# Reading side-chain swaps in a minibinder for an Acidaminococcus protein

The starting design is a 63-residue helical minibinder that lies across the strands and a neighbouring loop of its target, a zinc-ribbon domain-containing protein from Acidaminococcus.

Target sequence: MQVKGSGGSFVEQVYNLAPAVAWELGLQVCREMQVDVAQQDDAGMLLNGSLVSEEKSFLFGKPKRKEIVFAVQPLEQGCTVILDIHKKRMEVYSLTPQNRETDKFVALFEEKAQAYLDRRICPQCHAALPKNVAFCPFCGAKL

Starting binder: QRFPLSAAFFADPARVRREVRRLRRRLRDPAFAREIDRAIAEGVRPQRIYLALRRHLLERAAQ

Modelled complex:
Amino acid sequence: MQVKGSGGSFVEQVYNLAPAVAWELGLQVCREMQVDVAQQDDAGMLLNGSLVSEEKSFLFGKPKRKEIVFAVQPLEQGCTVILDIHKKRMEVYSLTPQNRETDKFVALFEEKAQAYLDRRICPQCHAALPKNVAFCPFCGAKL
Amino acid sequence: QRFPLSAAFFADPARVRREVRRLRRRLRDPAFAREIDRAIAEGVRPQRIYLALRRHLLERAAQ
Repeated sequence: MQVKGSGGSFVEQVYNLAPAVAWELGLQVCREMQVDVAQQDDAGMLLNGSLVSEEKSFLFGKPKRKEIVFAVQPLEQGCTVILDIHKKRMEVYSLTPQNRETDKFVALFEEKAQAYLDRRICPQCHAALPKNVAFCPFCGAKL
Repeated sequence: QRFPLSAAFFADPARVRREVRRLRRRLRDPAFAREIDRAIAEGVRPQRIYLALRRHLLERAAQ
């Protein structure tokens, strides 16, 4: 069960995914959300950057930007995903239970994680495969 | 860097907690300081507190 963070949409969630897998899936989500990456440490699995807020500003008519930190921290089995998407203004607590960008990131991430975990067995070589591939990447069998 | 965000630092809660305490002493905004103190007392994850402190102090340094 995922719990949305308060105080600027901080998420800390454990996944039964290899850390490198969670890292790659999160990078895919960052690309789909058009994150402007400021720093990316692939070995340490930490990224920070910014993205255009989906929230409108009625006073200025210009979209605002939010800052993002995305990190994957290994566990003995699986990993912890840390996500913080926040306006530049500072707060630890927020009584607002929702942040559209955090919800979108988590939904996309979990969709990709589910597709990865829903692996199938190749009928030819019996390897465990991602559900959504057209061909077995190990033996070439059409799926 | 003044406000580190390296993977090794961020993954170590004890190091992050120490940095939270150091940065807390630099706060000049009483309302924000009370929020930080409450978060510490309630056992909020040190990484969350650190990111809030870092954003606050970086923004003020740019002013």

Binder L5 and F10 rest on target L46, while binder L51 and R55, in helix 4, meet the strand residue D84. Helices 3 and 4 also cover the target loop carrying M90, V92 and Y93.

All structures and effects here come from prediction, so real binding may differ. Each round alters the best design so far, called the parent.

## L5A and A39G

Relative to the parent, is the L5A and A39G variant a tighter or a looser binder? Far looser, by prediction, and the pair is dropped. In the parent, loop residue L5 lies against target L46 and N48, and A39 in helix 3 touches target Y93. The variant has no reliable placement. Both swaps remove nonpolar surface, and glycine may also loosen the helix, but their effects cannot be separated.

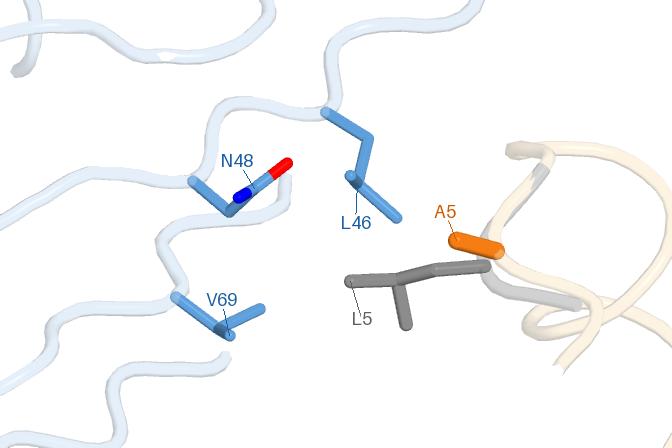
L5A near target L46, N48 and V69, overlaid on the parent's pose, with the old side chain gray, the new one orange and target residues blue. These views use one predicted model apiece and draw its polar contacts as dashes; a bond that most other predictions lack is treated as absent in the text.

## L51W

Does L51W hurt binding? Yes, predicted binding falls sharply, so leucine stays. Binder L51 sits against target V69 and D84, whereas the tryptophan variant finds no dependable pose. The bulky double ring probably needs more room than there is between helix 4 and the strands.

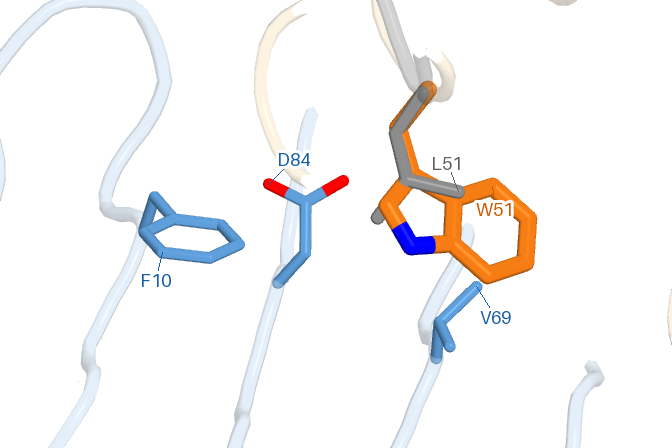
L51W overlaid on the parent's pose, with target F10, V69 and D84.

## R48Q

Does R48Q affect how the binder holds the target? It seems to: predicted binding improves, and this variant becomes the parent. The arginine, in helix 4, hydrogen-bonds to the backbone of target S6 and V92 and leans on target F10. Glutamine gives up those bonds, keeps the F10 contact and adds target V3, while binder E59 picks up target R89. A shorter, neutral side chain may settle more easily beside these nonpolar groups.

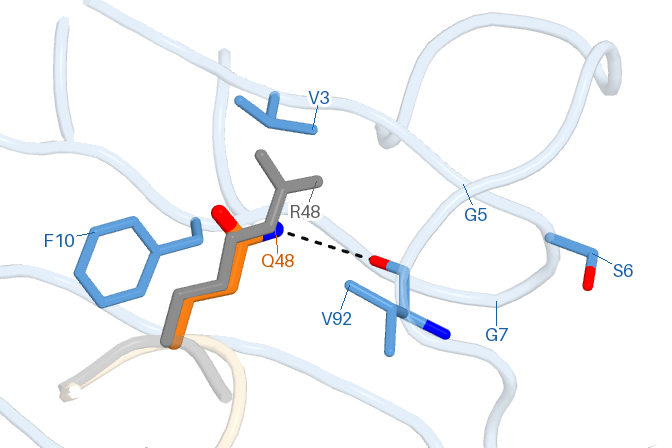
R48Q with target V3, S6, F10 and V92.

## R45N

Does R45N make the binder stick better? Yes, it is expected to, and the swap joins R48Q in the parent. Arginine, in the loop before helix 4, forms a salt bridge with target E12. Asparagine hydrogen-bonds to E12 instead and also lies against target F10, although binder L5 slips off target L46. A compact polar contact apparently serves better here than a long, flexible charged one.

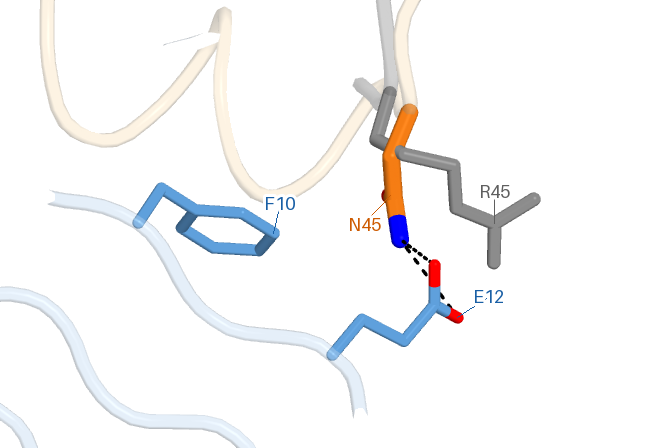
R45N with target F10 and E12.

## R55Y and E59Y

With R55Y and E59Y together, is binding tighter or looser? Much looser in the model, and neither is kept. Both sit in helix 4: R55 makes a salt bridge with target D84 and both hydrogen-bonds to and rests on target H86, while E59 touches target R89. The variant cannot be placed with confidence. Losing the salt bridge is a plausible cause, though two new rings could also crowd the site.

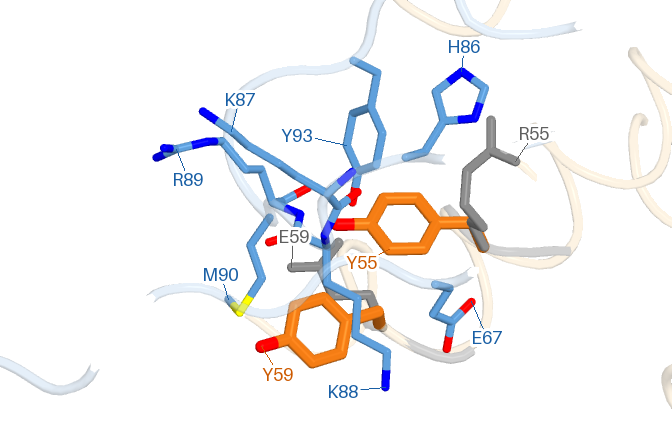
R55Y and E59Y overlaid on the parent's pose, near target E67, H86, R89 and M90.

## N45T

Is N45T harmful to binding? Yes, predicted binding declines, and asparagine remains. Threonine only grazes target V3, F10 and E12, without asparagine's hydrogen bond to E12 or its firmer contact with F10. Being small and polar is evidently not enough, perhaps because threonine's hydroxyl has less reach than the amide.

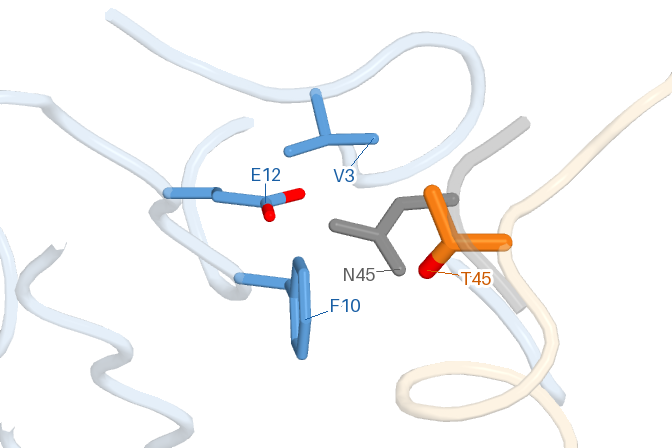
N45T with target V3, F10 and E12.

## R60V

Does R60V have any effect on binding? It doesn't appear to in the prediction, so the parent stands. Neither arginine nor valine makes lasting contact with the target from this spot late in helix 4. Binder Q47 loses its contact with target F10, at no evident cost.

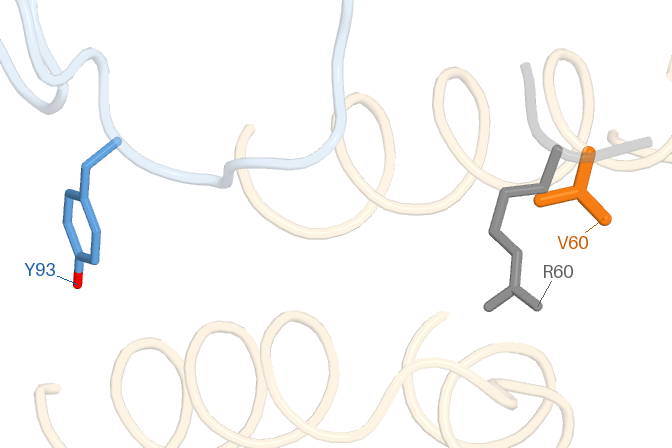
R60V with target Y93.

## R55E

Would R55E help the binder stick? No, computed binding is far worse, and the swap is discarded. Glutamate replaces the arginine that engages target D84 and H86, and no trustworthy pose emerges. A negative charge facing D84 would likely turn attraction into repulsion. This time the loss can be traced to position 55 alone.

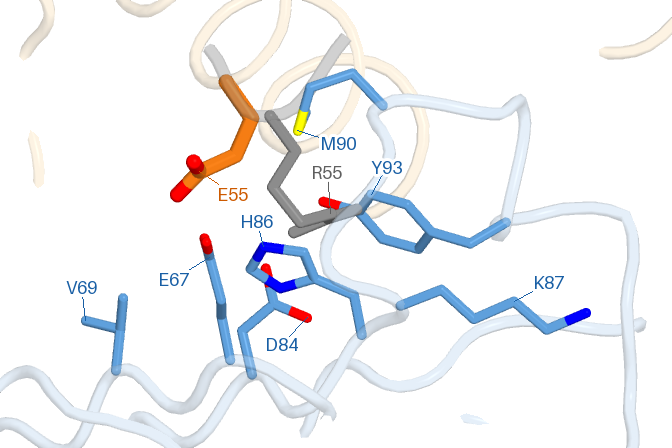
R55E with target E67, D84 and H86.

## F32Y

Compared with the parent, does F32Y bind more tightly or more loosely? Neither; predicted affinity is about the same, and phenylalanine stays. F32, in helix 3, touches target M90 and V92 in the starting design but has no steady partner in the current parent. Tyrosine merely brushes target E91, so its added hydroxyl seems to contribute little.

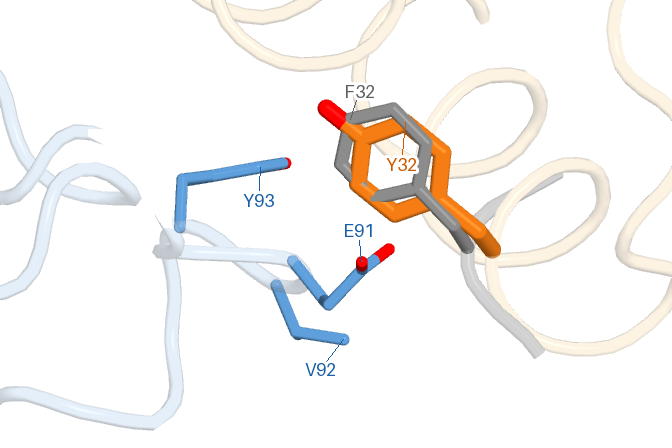
F32Y with target E91, V92 and Y93.

## R55L

Does R55L damage binding? Yes, the model predicts a plain loss, and arginine is retained. Leucine rests against target E67, H86 and K88, and binder L5 regains target L46, but the salt bridge to D84 and the hydrogen bond to H86 are gone. The setback is milder than with glutamate, which suggests that a neutral side chain avoids repulsion yet cannot replace arginine's polar bonds.

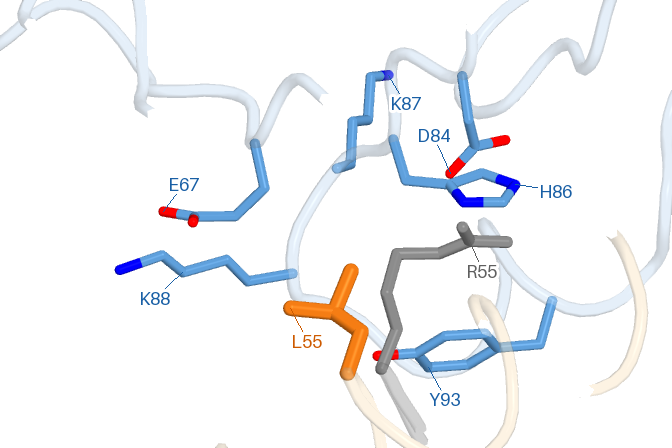
R55L with target E67, D84, H86 and K88.

## N45P and Q48I

Do N45P and Q48I together affect binding? They seem to: predicted binding weakens, and both are set aside. Proline touches target F10 and E12 but cannot donate asparagine's hydrogen bond. Isoleucine keeps glutamine's contact with target F10 and adds D84. Elsewhere, binder L5 and A7 gain target L46 and binder F10 gains target V69, while binder Q47 leaves target F10. The extra packing may not repay the loss of two amides, though this round cannot say which swap matters more.

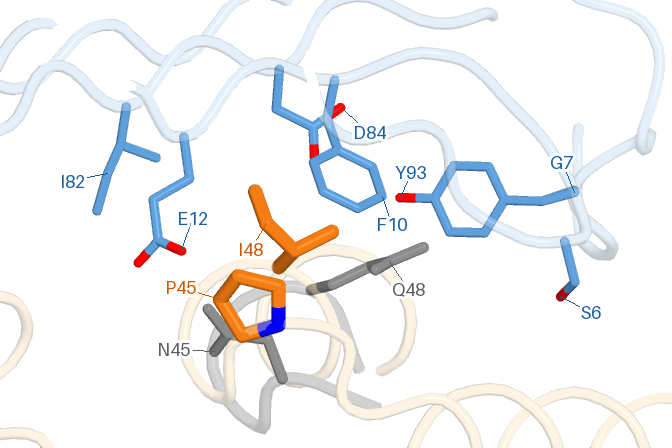
N45P and Q48I with target F10, E12, I82 and D84.

## Q48L

Does Q48L give the binder a better grip? No, modelled binding gets worse, so glutamine stays. Leucine lies against target F10 just as glutamine does, and the contacts do not explain the difference. One possibility is that this position is partly exposed to water and suits a polar tip.

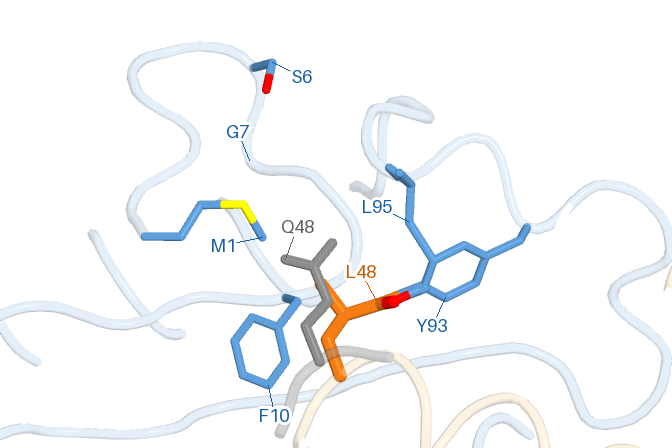
Q48L with target S6, F10 and Y93.

## F32P

Is the F32P variant a tighter or a looser binder than the parent? Neither, as predicted affinity roughly matches, and it is not adopted. Proline touches target M90, where phenylalanine has no steady contact. Binder H56 also meets M90, L5 regains target L46, and R55 adds a hydrogen bond to the backbone of target E91. These additions bring no clear gain, a reminder that more contacts need not mean a better design.

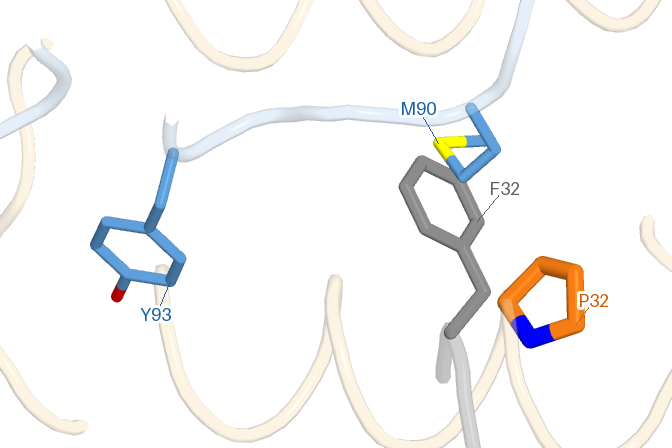
F32P with target M90 and Y93.

## F10I

Does the binder's F10I swap hurt binding? Yes, predicted binding drops steeply, and phenylalanine is kept. From helix 1, the ring spans target L46, A71 and I82. Isoleucine reaches only L46, and binder L5 returning to that same residue does not compensate. This nonpolar patch appears to need the reach and breadth of the ring.

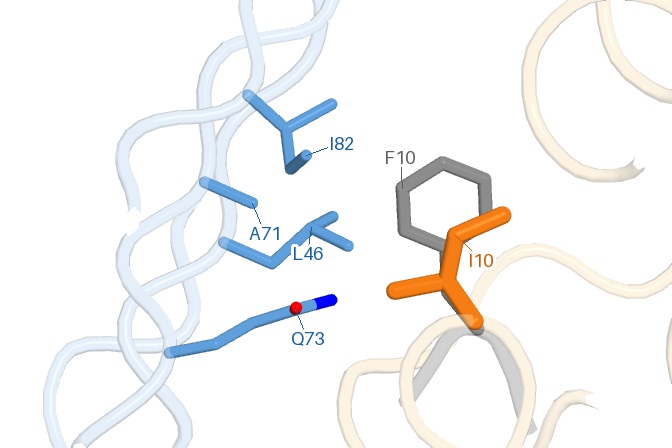
Binder F10I with target L46, A71, Q73 and I82.

## Q48I

Does Q48I on its own affect binding? It seems to: computed binding weakens, and the parent is unchanged. Isoleucine touches target V3 as well as F10, and binder A7 gains target D41 and L46. However, binder N45 and Q47 both come off target F10, with N45 now lying against E12. With leucine also falling short, the position appears to prefer glutamine to a branched hydrocarbon. Q48I could thus account for the earlier loss alongside N45P, leaving proline's own effect unknown.

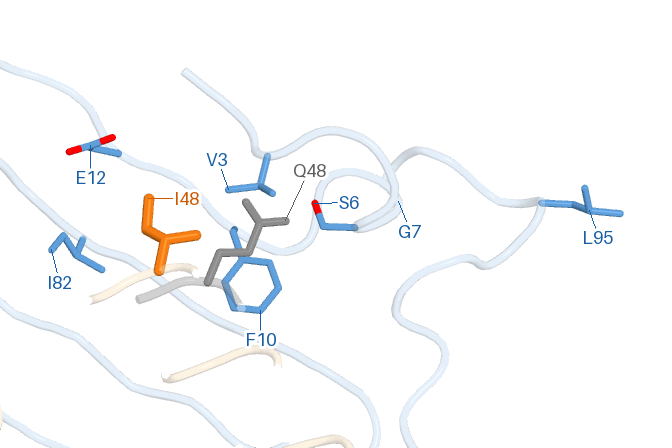
Q48I with target V3, F10, E12 and I82.

## F32Q and L57F

Do F32Q and L57F make the binder stick better? Yes, they improve predicted binding, and both enter the parent. Glutamine rests on target M90, a contact the phenylalanine lacks, while position 57 in helix 4 has no steady target contact before or after. Binder L27 and I36 also close onto M90, and L5 regains target L46. Fuller cover of M90 may help, but proline at 32 reaches it too without benefit, and F57 could act through the binder's own fold. Neither swap can claim the credit alone.

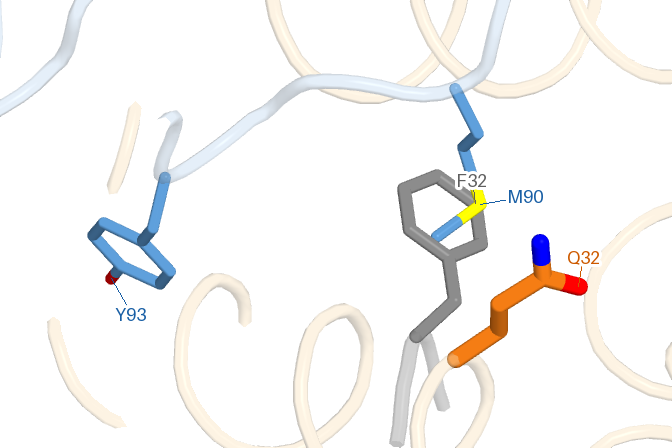
F32Q with target M90 and Y93.

## L51F

Relative to the parent, does L51F tighten or loosen binding? It is predicted to loosen it greatly, so leucine remains. Phenylalanine touches the same target residues as leucine: F10, V69 and D84. Elsewhere, binder A39 gains target V92, but L5 loses its backbone hydrogen bond to target Q39 and R38 leaves target Y93. As with tryptophan, the ring is probably too bulky, and here it may nudge the binder out of position.

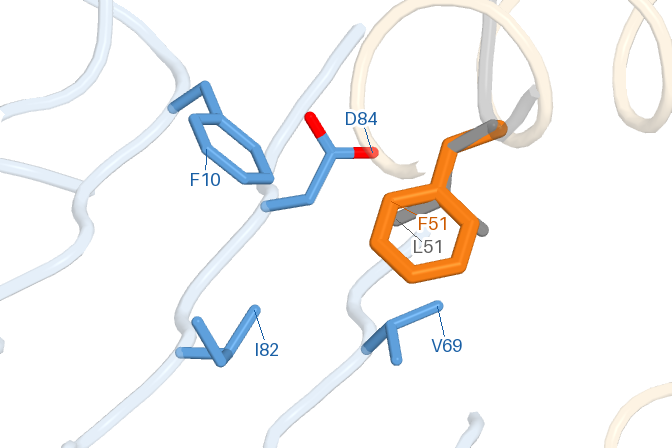
L51F with target F10, V69, I82 and D84.

## The resulting design

The best design carries F32Q, R45N, R48Q and L57F. It is predicted to bind far better than the start, with a confidently modelled interface.

Final binder: QRFPLSAAFFADPARVRREVRRLRRRLRDPAQAREIDRAIAEGVNPQQIYLALRRHFLERAAQ

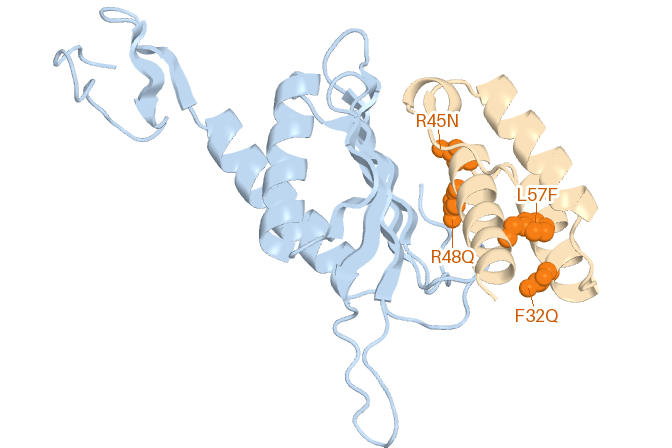
The whole final complex, with the target pale blue, the binder pale orange and the side chains that differ from the start as orange spheres.

## What this target wants from a binder

On the strands, the predictions favor phenylalanine at binder position 10, covering target L46, A71 and I82, and leucine at 51, against target F10, V69 and D84. They also favor arginine at 55, to pair with target D84 and H86. Around target F10 they prefer neutral amides: asparagine at 45, hydrogen-bonded to E12, and glutamine at 48.

The target's loop is covered by binder L27, Q32, E35, I36 and H56 at M90, and by E35, R38, A39, E42 and V44 at Y93, though most of these are untested. Positions 32 and 60 tolerate the single swaps tried, and Q32 is favored only as a pair with F57.

The predictions argue most strongly against aromatic rings at 51, isoleucine at 10, glutamate at 55, and the pairs L5A with A39G and R55Y with E59Y. Leucine at 55, threonine at 45, and leucine or isoleucine at 48 are also expected to weaken binding, though less severely.